The target was UPF0223 protein FD02_GL001013 from Lactobacillales.

Target sequence: MKPNYQYPLEPDWSTADMVAVTTFYSLVEDAYEKGVDRDNFLAAYRAFKQVVPDQMTEKRLGREFEQVSGYSLYHVVKAARAGAGQRIRLGGVRHD

Starting antibody Fv, numbered sequentially along each chain: VH: EVQLVQSGAEVKKPGESLKISCKGSGYINLDDATGWVRQMPGKGLEWMGLIIMLVNLKEYSPSFQGQVTISADKSITTAYLQWSSLKASDTAMYYCARTDDDVDHGYASWGQGTLVTVSS VL: DIVMTQTPLSSPVTLGQPASISCRSSQSLVNILGIQALSWLQQRPGQPPRLLIYEASNRFSGVPDRFSGSGAGTDFTLKISRVEAEDVGVYYCMQMVKGPPTFGGGTKVEIK

Predicted starting complex, target first:
């Protein structure tokens, strides 16, 4: 179930592209809310980057997503790439 | 430039507790990872775990899970490595290391090390 | 865990001559973004480790150009084109592709 906000999406994306992007956004939410598998998250990030290869566009979408969700895709991506564990849970101590 | 300054050498007895520190100075990004690495005398490097201070994300090597506690005080950009009951086998050099803004670099900055000697 | 195997264990070299260090991983070090995520570290005697090479072939800031990295997949090489006295130490390969991060056993470079 999605929260009470709309994901930032581009109208010219195909259905498959929108699925890849929205899947990625949901895993960003999961990283804050219940934890996410690191490999699954990075695979979704790779699929997202194929839709959004340009860094400037990625940063814009990340700002828009943070405005509506309160979650930073940048921090989750950085944690996934810098971390070592199989599972990523931002603020996991506080979520429990 | 980021500098990591670790607490001084420690000589302890088995069974004692210990908390060593790694303080970052210069340009410190709280969402970078701070890792801990053990080097036993005359041996190679072993990754122990990490913390990302901004979000209090902690990860441990399976080999060290339950044997040490990693923590931080982000207000002073300091990470800690802690034992509740030291063993002689904990005698080693302990390094902290941090990633930088480009995570592709891996551990770009390293502290000077803290020598911990545990002997009866 | 990804096992990192380095050869040789010791590399005595004549000053000014090249040195070559091999690292072999038990699994591919190509990350999800297609990058060869292998690092090389240098530890001089009595000093902490220092980053030399990231992403298999990129020199970190301040690293002399006599150091070069190459390789792909599971086989990687660090070369020092002309060994200097300051290059004495132990060299480690490291991966952070899959948890936990692991290091090679180290290769000691020394002047003979």
């Amino acid at each position: 179930m999605k929260p009470n906000y709309q994901y930032p999406l581009e109208p010219d994306w195909s259905t498959a592209d929108m699925v890849a992007v929205t899947t990625f956004y949901s895993l960003v939410e999961d990283a804050y809310e219940k934890g996410v598998d690191r490999d699954n998250f990075l695979a979704a990030y790779r699929a997202f980057k194929q839709v959004v290869p340009d860094q400037m566009t990625e940063k814009r979408l990340g700002r828009e997503f943070e405005q509506v969700s309160g979650y930073s895709l940048y921090h989750v991506v950085k944690a996934a790439r810098a971390g070592a564990g199989q599972r990523i849970r931002l603020g996991g101590v506080r979520h429990d | 430039e980021v500098q990591l300054v670790q607490s001084g050498a420690e000589v302890k007895k088995p069974g004692e507790s210990l908390k060593i520190s790694c303080k970052g100075s210069g340009y410190i990004n709280l969402d970078d990872a701070t890792g801990w690495v053990r080097q036993m005398p005359g041996k190679g490097l072993e990754w122990m775990g990490l913390i990302i201070m901004l979000v209090n994300l902690k990860e441990y090597s399976p080999s060290f899970q339950g044997q040490v506690t990693i923590s931080a005080d982000k207000s002073i950009t300091t990470a800690y490595l802690q034992w509740s009951s030291l063993k002689a086998s904990d005698t080693a050099m302990y390094y902290c290391a941090r990633t930088d803004d480009d995570v592709d670099h891996g551990y770009a900055s390293w502290g000077q090390g803290t020598l911990v000697t545990v002997s009866s | 865990d990804i096992v990192m195997t380095q050869t040789p264990l010791s590399s005595p070299v004549t000053l000014g001559q090249p040195a070559s260090i091999s690292c072999r991983s038990s699994q591919s070090l190509v990350n999800i973004l297609g990058i060869q995520a292998l690092s090389w570290l240098q530890q001089r005697p009595g000093q902490p480790p220092r980053l030399l090479i990231y992403e298999a072939s990129n020199r970190f800031s301040g690293v002399p150009d006599r150091f070069s990295g190459s390789g792909a997949g599971t086989d990687f090489t660090l070369k020092i084109s002309r060994v200097e006295a300051e290059d004495v130490g132990v060299y480690y390969c490291m991966q952070m592709v899959k948890g936990p991060p692991t290091f090679g056993g180290g290769t000691k470079v020394e002047i003979k």

All structures and binding effects described here were predicted by computation, and none was measured in an experiment.

The first variant combined light-chain I32L and L33V. In the starting design, which served as the initial reference, Ile32 rested against target Leu42 and Ala43 and hydrogen-bonded through its backbone to target Arg46, while Leu33 touched target Tyr45 and Arg46. Predicted affinity decreased. Neither new residue could be placed reliably. Both were still hydrophobic, so shape may have mattered, but the two effects could not be separated.

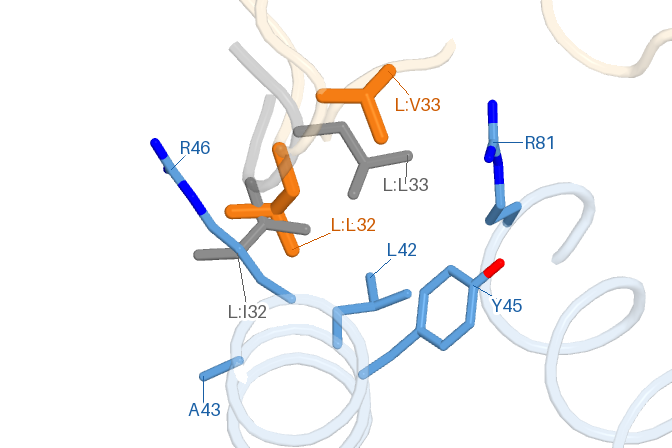
Light-chain I32L and L33V near target Leu42, Ala43, Tyr45 and Arg46, with old side chains in gray, new ones in orange and target residues in blue. In every panel, a dashed line is a polar contact in that particular model; the description keeps to bonds found in a majority of the models.

Light-chain V97W replaced a valine that had no consistent contact with the target. The edit was predicted to be deleterious. The tryptophan's position was uncertain, leaving no contacts to explain the result.

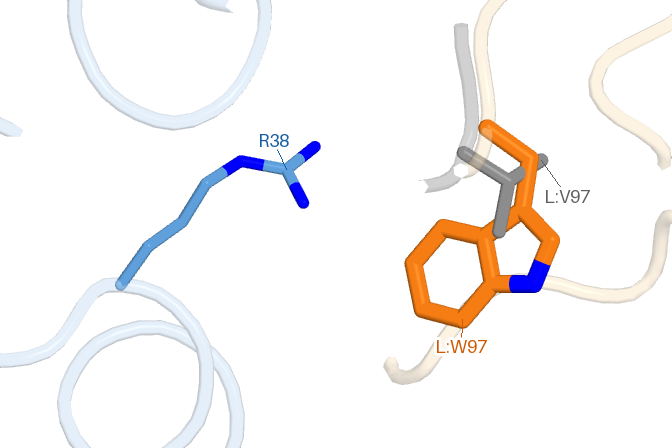
Light-chain V97W beside target Arg38.

Heavy-chain L57W changed a leucine that only grazed target Ala79 and Arg89. Computed binding went down. No dependable arrangement emerged, and the large ring may have been hard to accommodate at this edge of the interface.

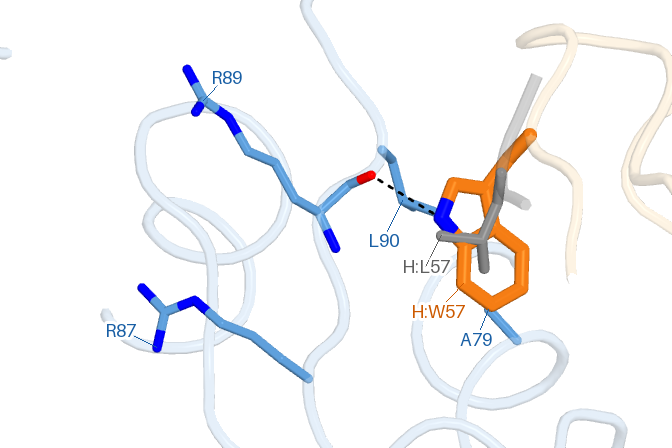
Heavy-chain L57W with target Ala79, Arg87, Arg89 and Leu90.

Heavy-chain T34S and L54Q came together. Thr34 made no lasting target contact, and Leu54 lay against target His75. The modelled interaction got stronger, and this variant became the reference.

Ser34 also stayed off the target, and Gln54 still met His75. Elsewhere, heavy-chain Asn29 gained a hydrogen bond to target Tyr74, and heavy-chain Ala33 and Ile52 reached target Ala82. Heavy-chain Asp31 lost its salt bridge to target Lys78, and light-chain Leu33 left target Arg46. The loops may have settled into a better overall fit, though neither edit could be credited alone.

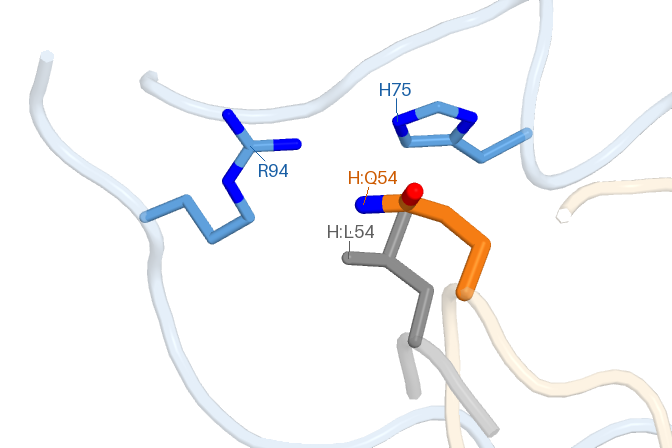
Heavy-chain L54Q with target His75 and Arg94.

The next variant paired heavy-chain D31E with V55A. Asp31 sat against target Tyr74, His75 and Lys78 and hydrogen-bonded to the histidine, while Val55 touched target His75 and Leu90. Predicted affinity decreased sharply. Neither replacement had a well-defined position. A longer acid could have spoiled the hydrogen-bond geometry, or alanine could have left a gap.

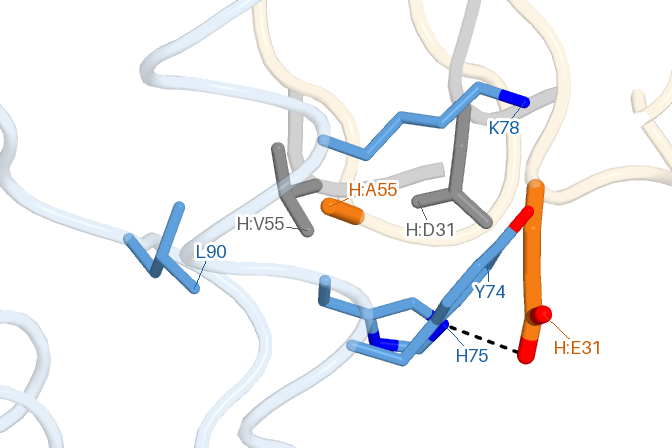
Heavy-chain D31E and V55A with target Tyr74, His75, Lys78 and Leu90.

Light-chain L33K replaced a leucine that now leaned on target Arg81. The modelled interaction got weaker. The lysine put its positive charge close to that arginine, making repulsion a likely cause. Heavy-chain Asn29 also lost its bond to target Tyr74, and heavy-chain Asp31 its packing against target His75.

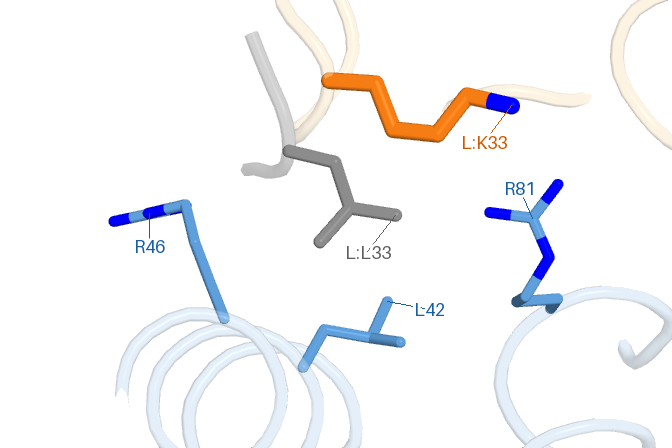
Light-chain L33K among target Leu42, Arg46 and Arg81.

Light-chain V97W was then tried on the reference carrying heavy-chain T34S and L54Q, where the valine's backbone hydrogen-bonded to target Arg38. Computed binding went up, and the edit was carried forward.

Trp97 kept the backbone bond and added contact with target Leu42. Light-chain Leu33 returned to target Arg46, while heavy-chain Ile52 drew away from target Ala82. The same edit had now given opposite results in two backgrounds, perhaps because the heavy-chain edits had altered how this light-chain loop approached the target.

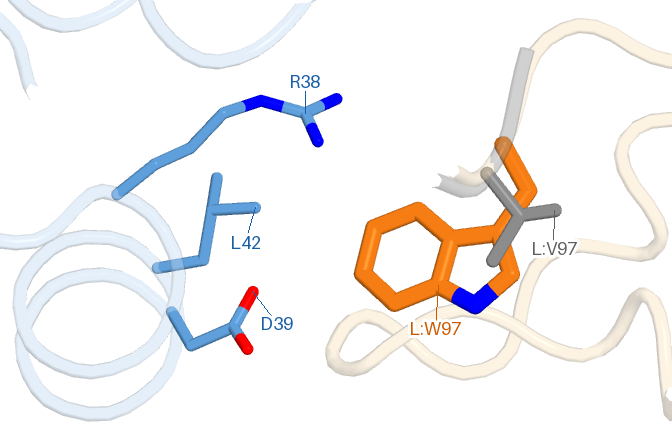
Light-chain V97W with target Arg38, Asp39 and Leu42.

Light-chain W97N exchanged that tryptophan, with its contacts to target Arg38 and Leu42, for a small polar residue. The edit was predicted to be neutral, and the reference kept Trp97. Asn97 had no persistent target contact, and light-chain Leu33 again left target Arg46. These losses cost so little that the tryptophan's contacts could not readily explain its earlier advantage over valine.

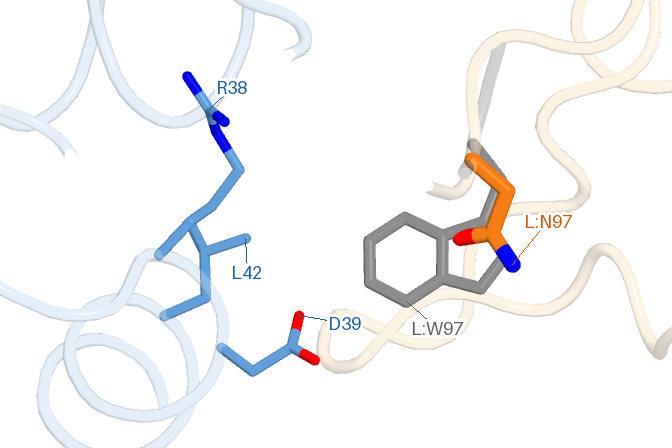
Light-chain W97N with target Arg38, Asp39 and Leu42.

Heavy-chain A33I enlarged a residue that just brushed target Ala82. It was predicted to be strongly deleterious. The isoleucine could not be located with confidence, but a plausible reading is that the space beside the target helix had no room for a branched side chain.

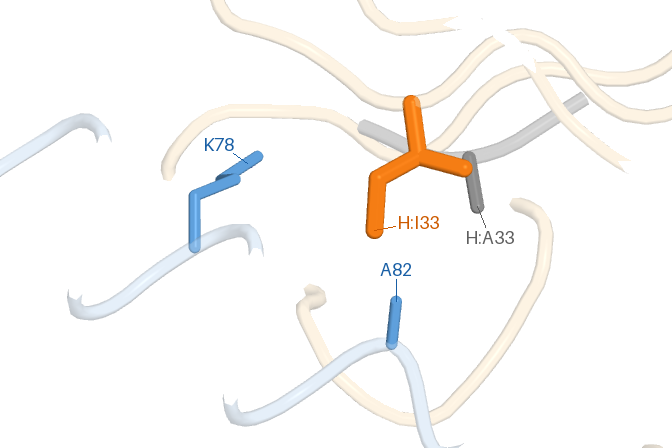
Heavy-chain A33I near target Lys78 and Ala82.

Heavy-chain V55Y put an aromatic ring where valine had nestled against target His75 and Leu90. Computed binding went down steeply. The resulting geometry was unclear, though crowding was a possible cause. The earlier variant containing V55A was also consistent with a narrow size preference here, but it had included a second edit.

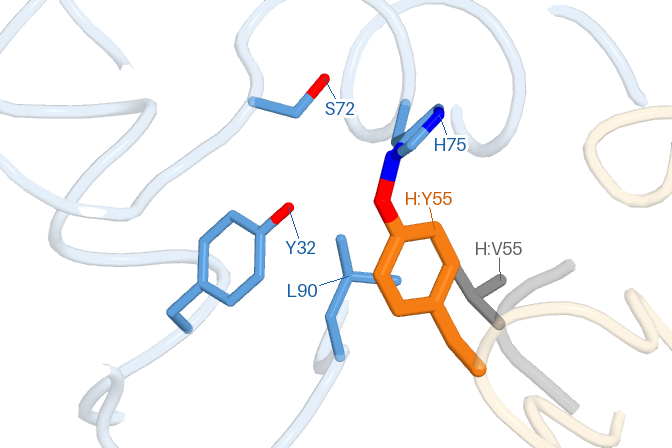
Heavy-chain V55Y with target Tyr32, Ser72, His75 and Leu90.

Heavy-chain E59S shortened a glutamate that lay along target Gly83 and Ala84 and hydrogen-bonded to the backbone of target Ala84 and Gly85. The modelled interaction got much weaker. No reliable placement was found for serine. A carboxylate is a good acceptor for a loop's exposed backbone amides, and serine was probably too short to reach them.

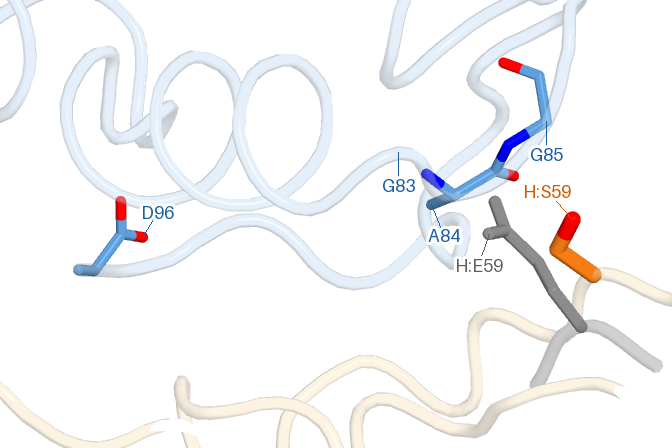
Heavy-chain E59S beside target Gly83, Ala84 and Gly85.

Light-chain G99H and P101L faced the same target loop, where Gly99 skimmed target Ala84 and Pro101 pressed against it. Together they were predicted to be deleterious.

His99 met target Gly85, while Leu101 made only glancing contact with target Gly83. Heavy-chain Leu50 and Glu59 both came away from Gly83, and Glu59 lost its bond to the target Ala84 backbone. One or both edits seemingly disturbed the way the two chains shared this loop.

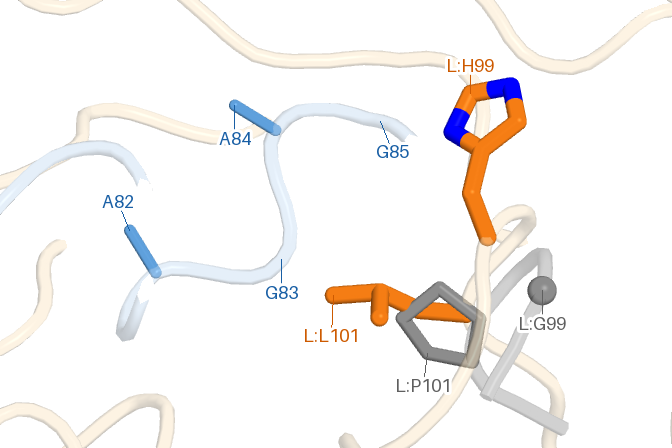
Light-chain G99H and P101L with target Ala82 through Gly85.

Light-chain P101F changed only the proline that rested on target Ala84. Predicted affinity increased greatly, making this variant the reference. Phe101 kept the contact with Ala84, and light-chain Gly99 recovered a backbone-to-backbone hydrogen bond to that residue, one also present in the starting design. The flat ring may have covered the alanine more fully while letting the neighbouring backbone align. Leucine had been tested only alongside G99H, so whether the position needed an aromatic residue remained open.

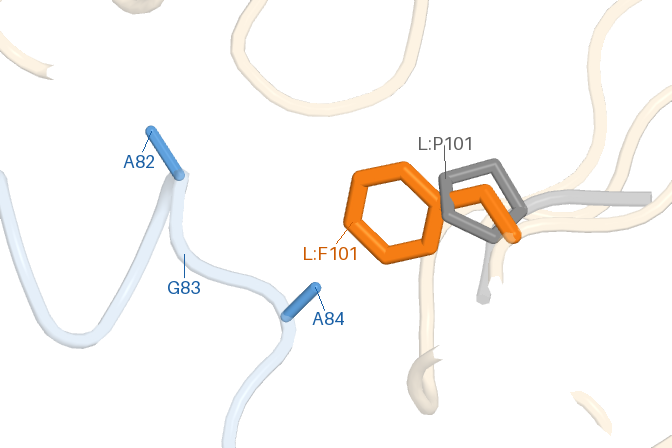
Light-chain P101F with target Ala82, Gly83 and Ala84.

Light-chain I32T altered an isoleucine that touched target Asp39, Leu42 and Ala43 and bonded through its backbone to target Arg46. Computed binding stayed about level, and Ile32 remained in the reference. Threonine preserved all but the Asp39 contact. Like isoleucine, it branches close to the backbone, which may have maintained the fit despite its greater polarity.

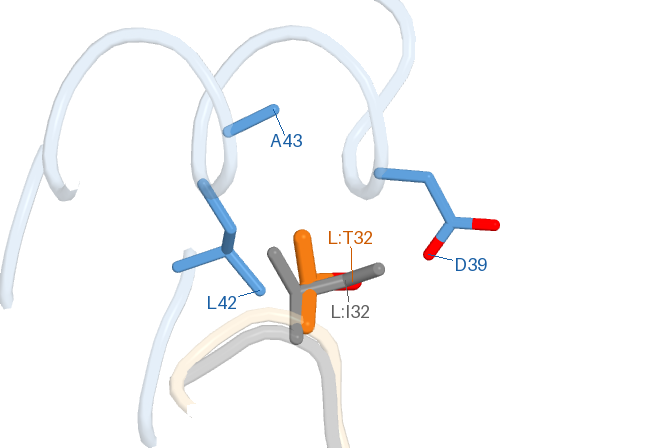
Light-chain I32T with target Asp39, Leu42 and Ala43.

Heavy-chain L57D introduced an acid where leucine lightly touched target Ala79 and Arg89. Predicted affinity decreased. Asp57 formed no stable contact, even with the arginine. Heavy-chain Leu50 and Ile52 gained contacts with target Ala84 and Ala82, respectively, but heavy-chain Glu59 lost its Gly83 contact and its hydrogen bonds to the target loop. Light-chain Lys98 also ended up near the like-charged target Arg38. Repulsion between the two nearby heavy-chain acids may have displaced Glu59.

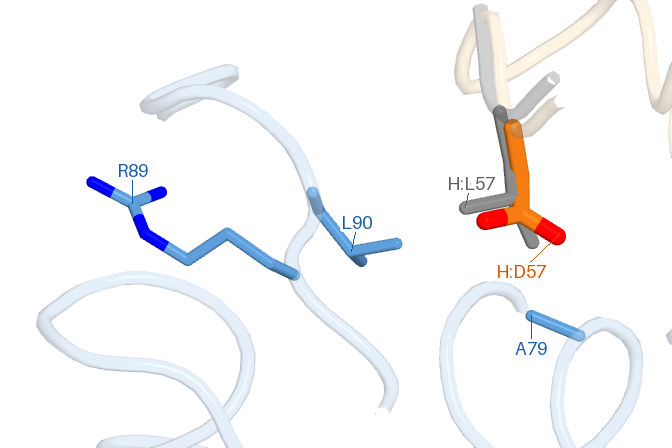
Heavy-chain L57D with target Ala79, Arg89 and Leu90.

The best design overall carried heavy-chain T34S and L54Q with light-chain V97W and P101F. Its predicted binding was much stronger than that of the start, and its interface was modelled with confidence.

Final sequence: VH: EVQLVQSGAEVKKPGESLKISCKGSGYINLDDASGWVRQMPGKGLEWMGLIIMQVNLKEYSPSFQGQVTISADKSITTAYLQWSSLKASDTAMYYCARTDDDVDHGYASWGQGTLVTVSS VL: DIVMTQTPLSSPVTLGQPASISCRSSQSLVNILGIQALSWLQQRPGQPPRLLIYEASNRFSGVPDRFSGSGAGTDFTLKISRVEAEDVGVYYCMQMWKGPFTFGGGTKVEIK

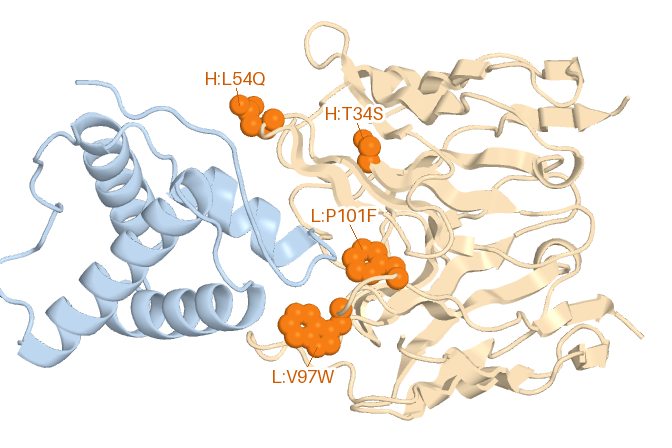
The final complex, with the target in pale blue, the binder in pale orange and side chains that differ from the start as orange spheres.

Taken together, the predictions favored a binder that held the target's Gly83 to Gly85 loop with both chains. Heavy-chain Trp47 and Leu50 and light-chain Phe101 supplied hydrophobic cover, while the long acid of heavy-chain Glu59 and the backbone of light-chain Gly99 supplied hydrogen bonds. Along the target helix from Tyr74 to Ala82, the favored heavy chain offered hydrogen bonds from Asn29 and Asp31, and the acids Asp32 and Asp104 for the positive patch of target Lys78 and Arg81. It also kept a small Ala33 and a compact, hydrophobic Val55.

On the other target helix, the predictions favored light-chain isoleucine or threonine at position 32 and leucine at 33 around target Leu42, with light-chain Lys98 paired to target Asp39. Tryptophan and asparagine served about equally at light-chain 97. The edits to avoid, by these predictions, were added bulk at heavy-chain 33, 55 or 57, an acid at heavy-chain 57, a shortened heavy-chain 59, and a positive charge beside target Arg81.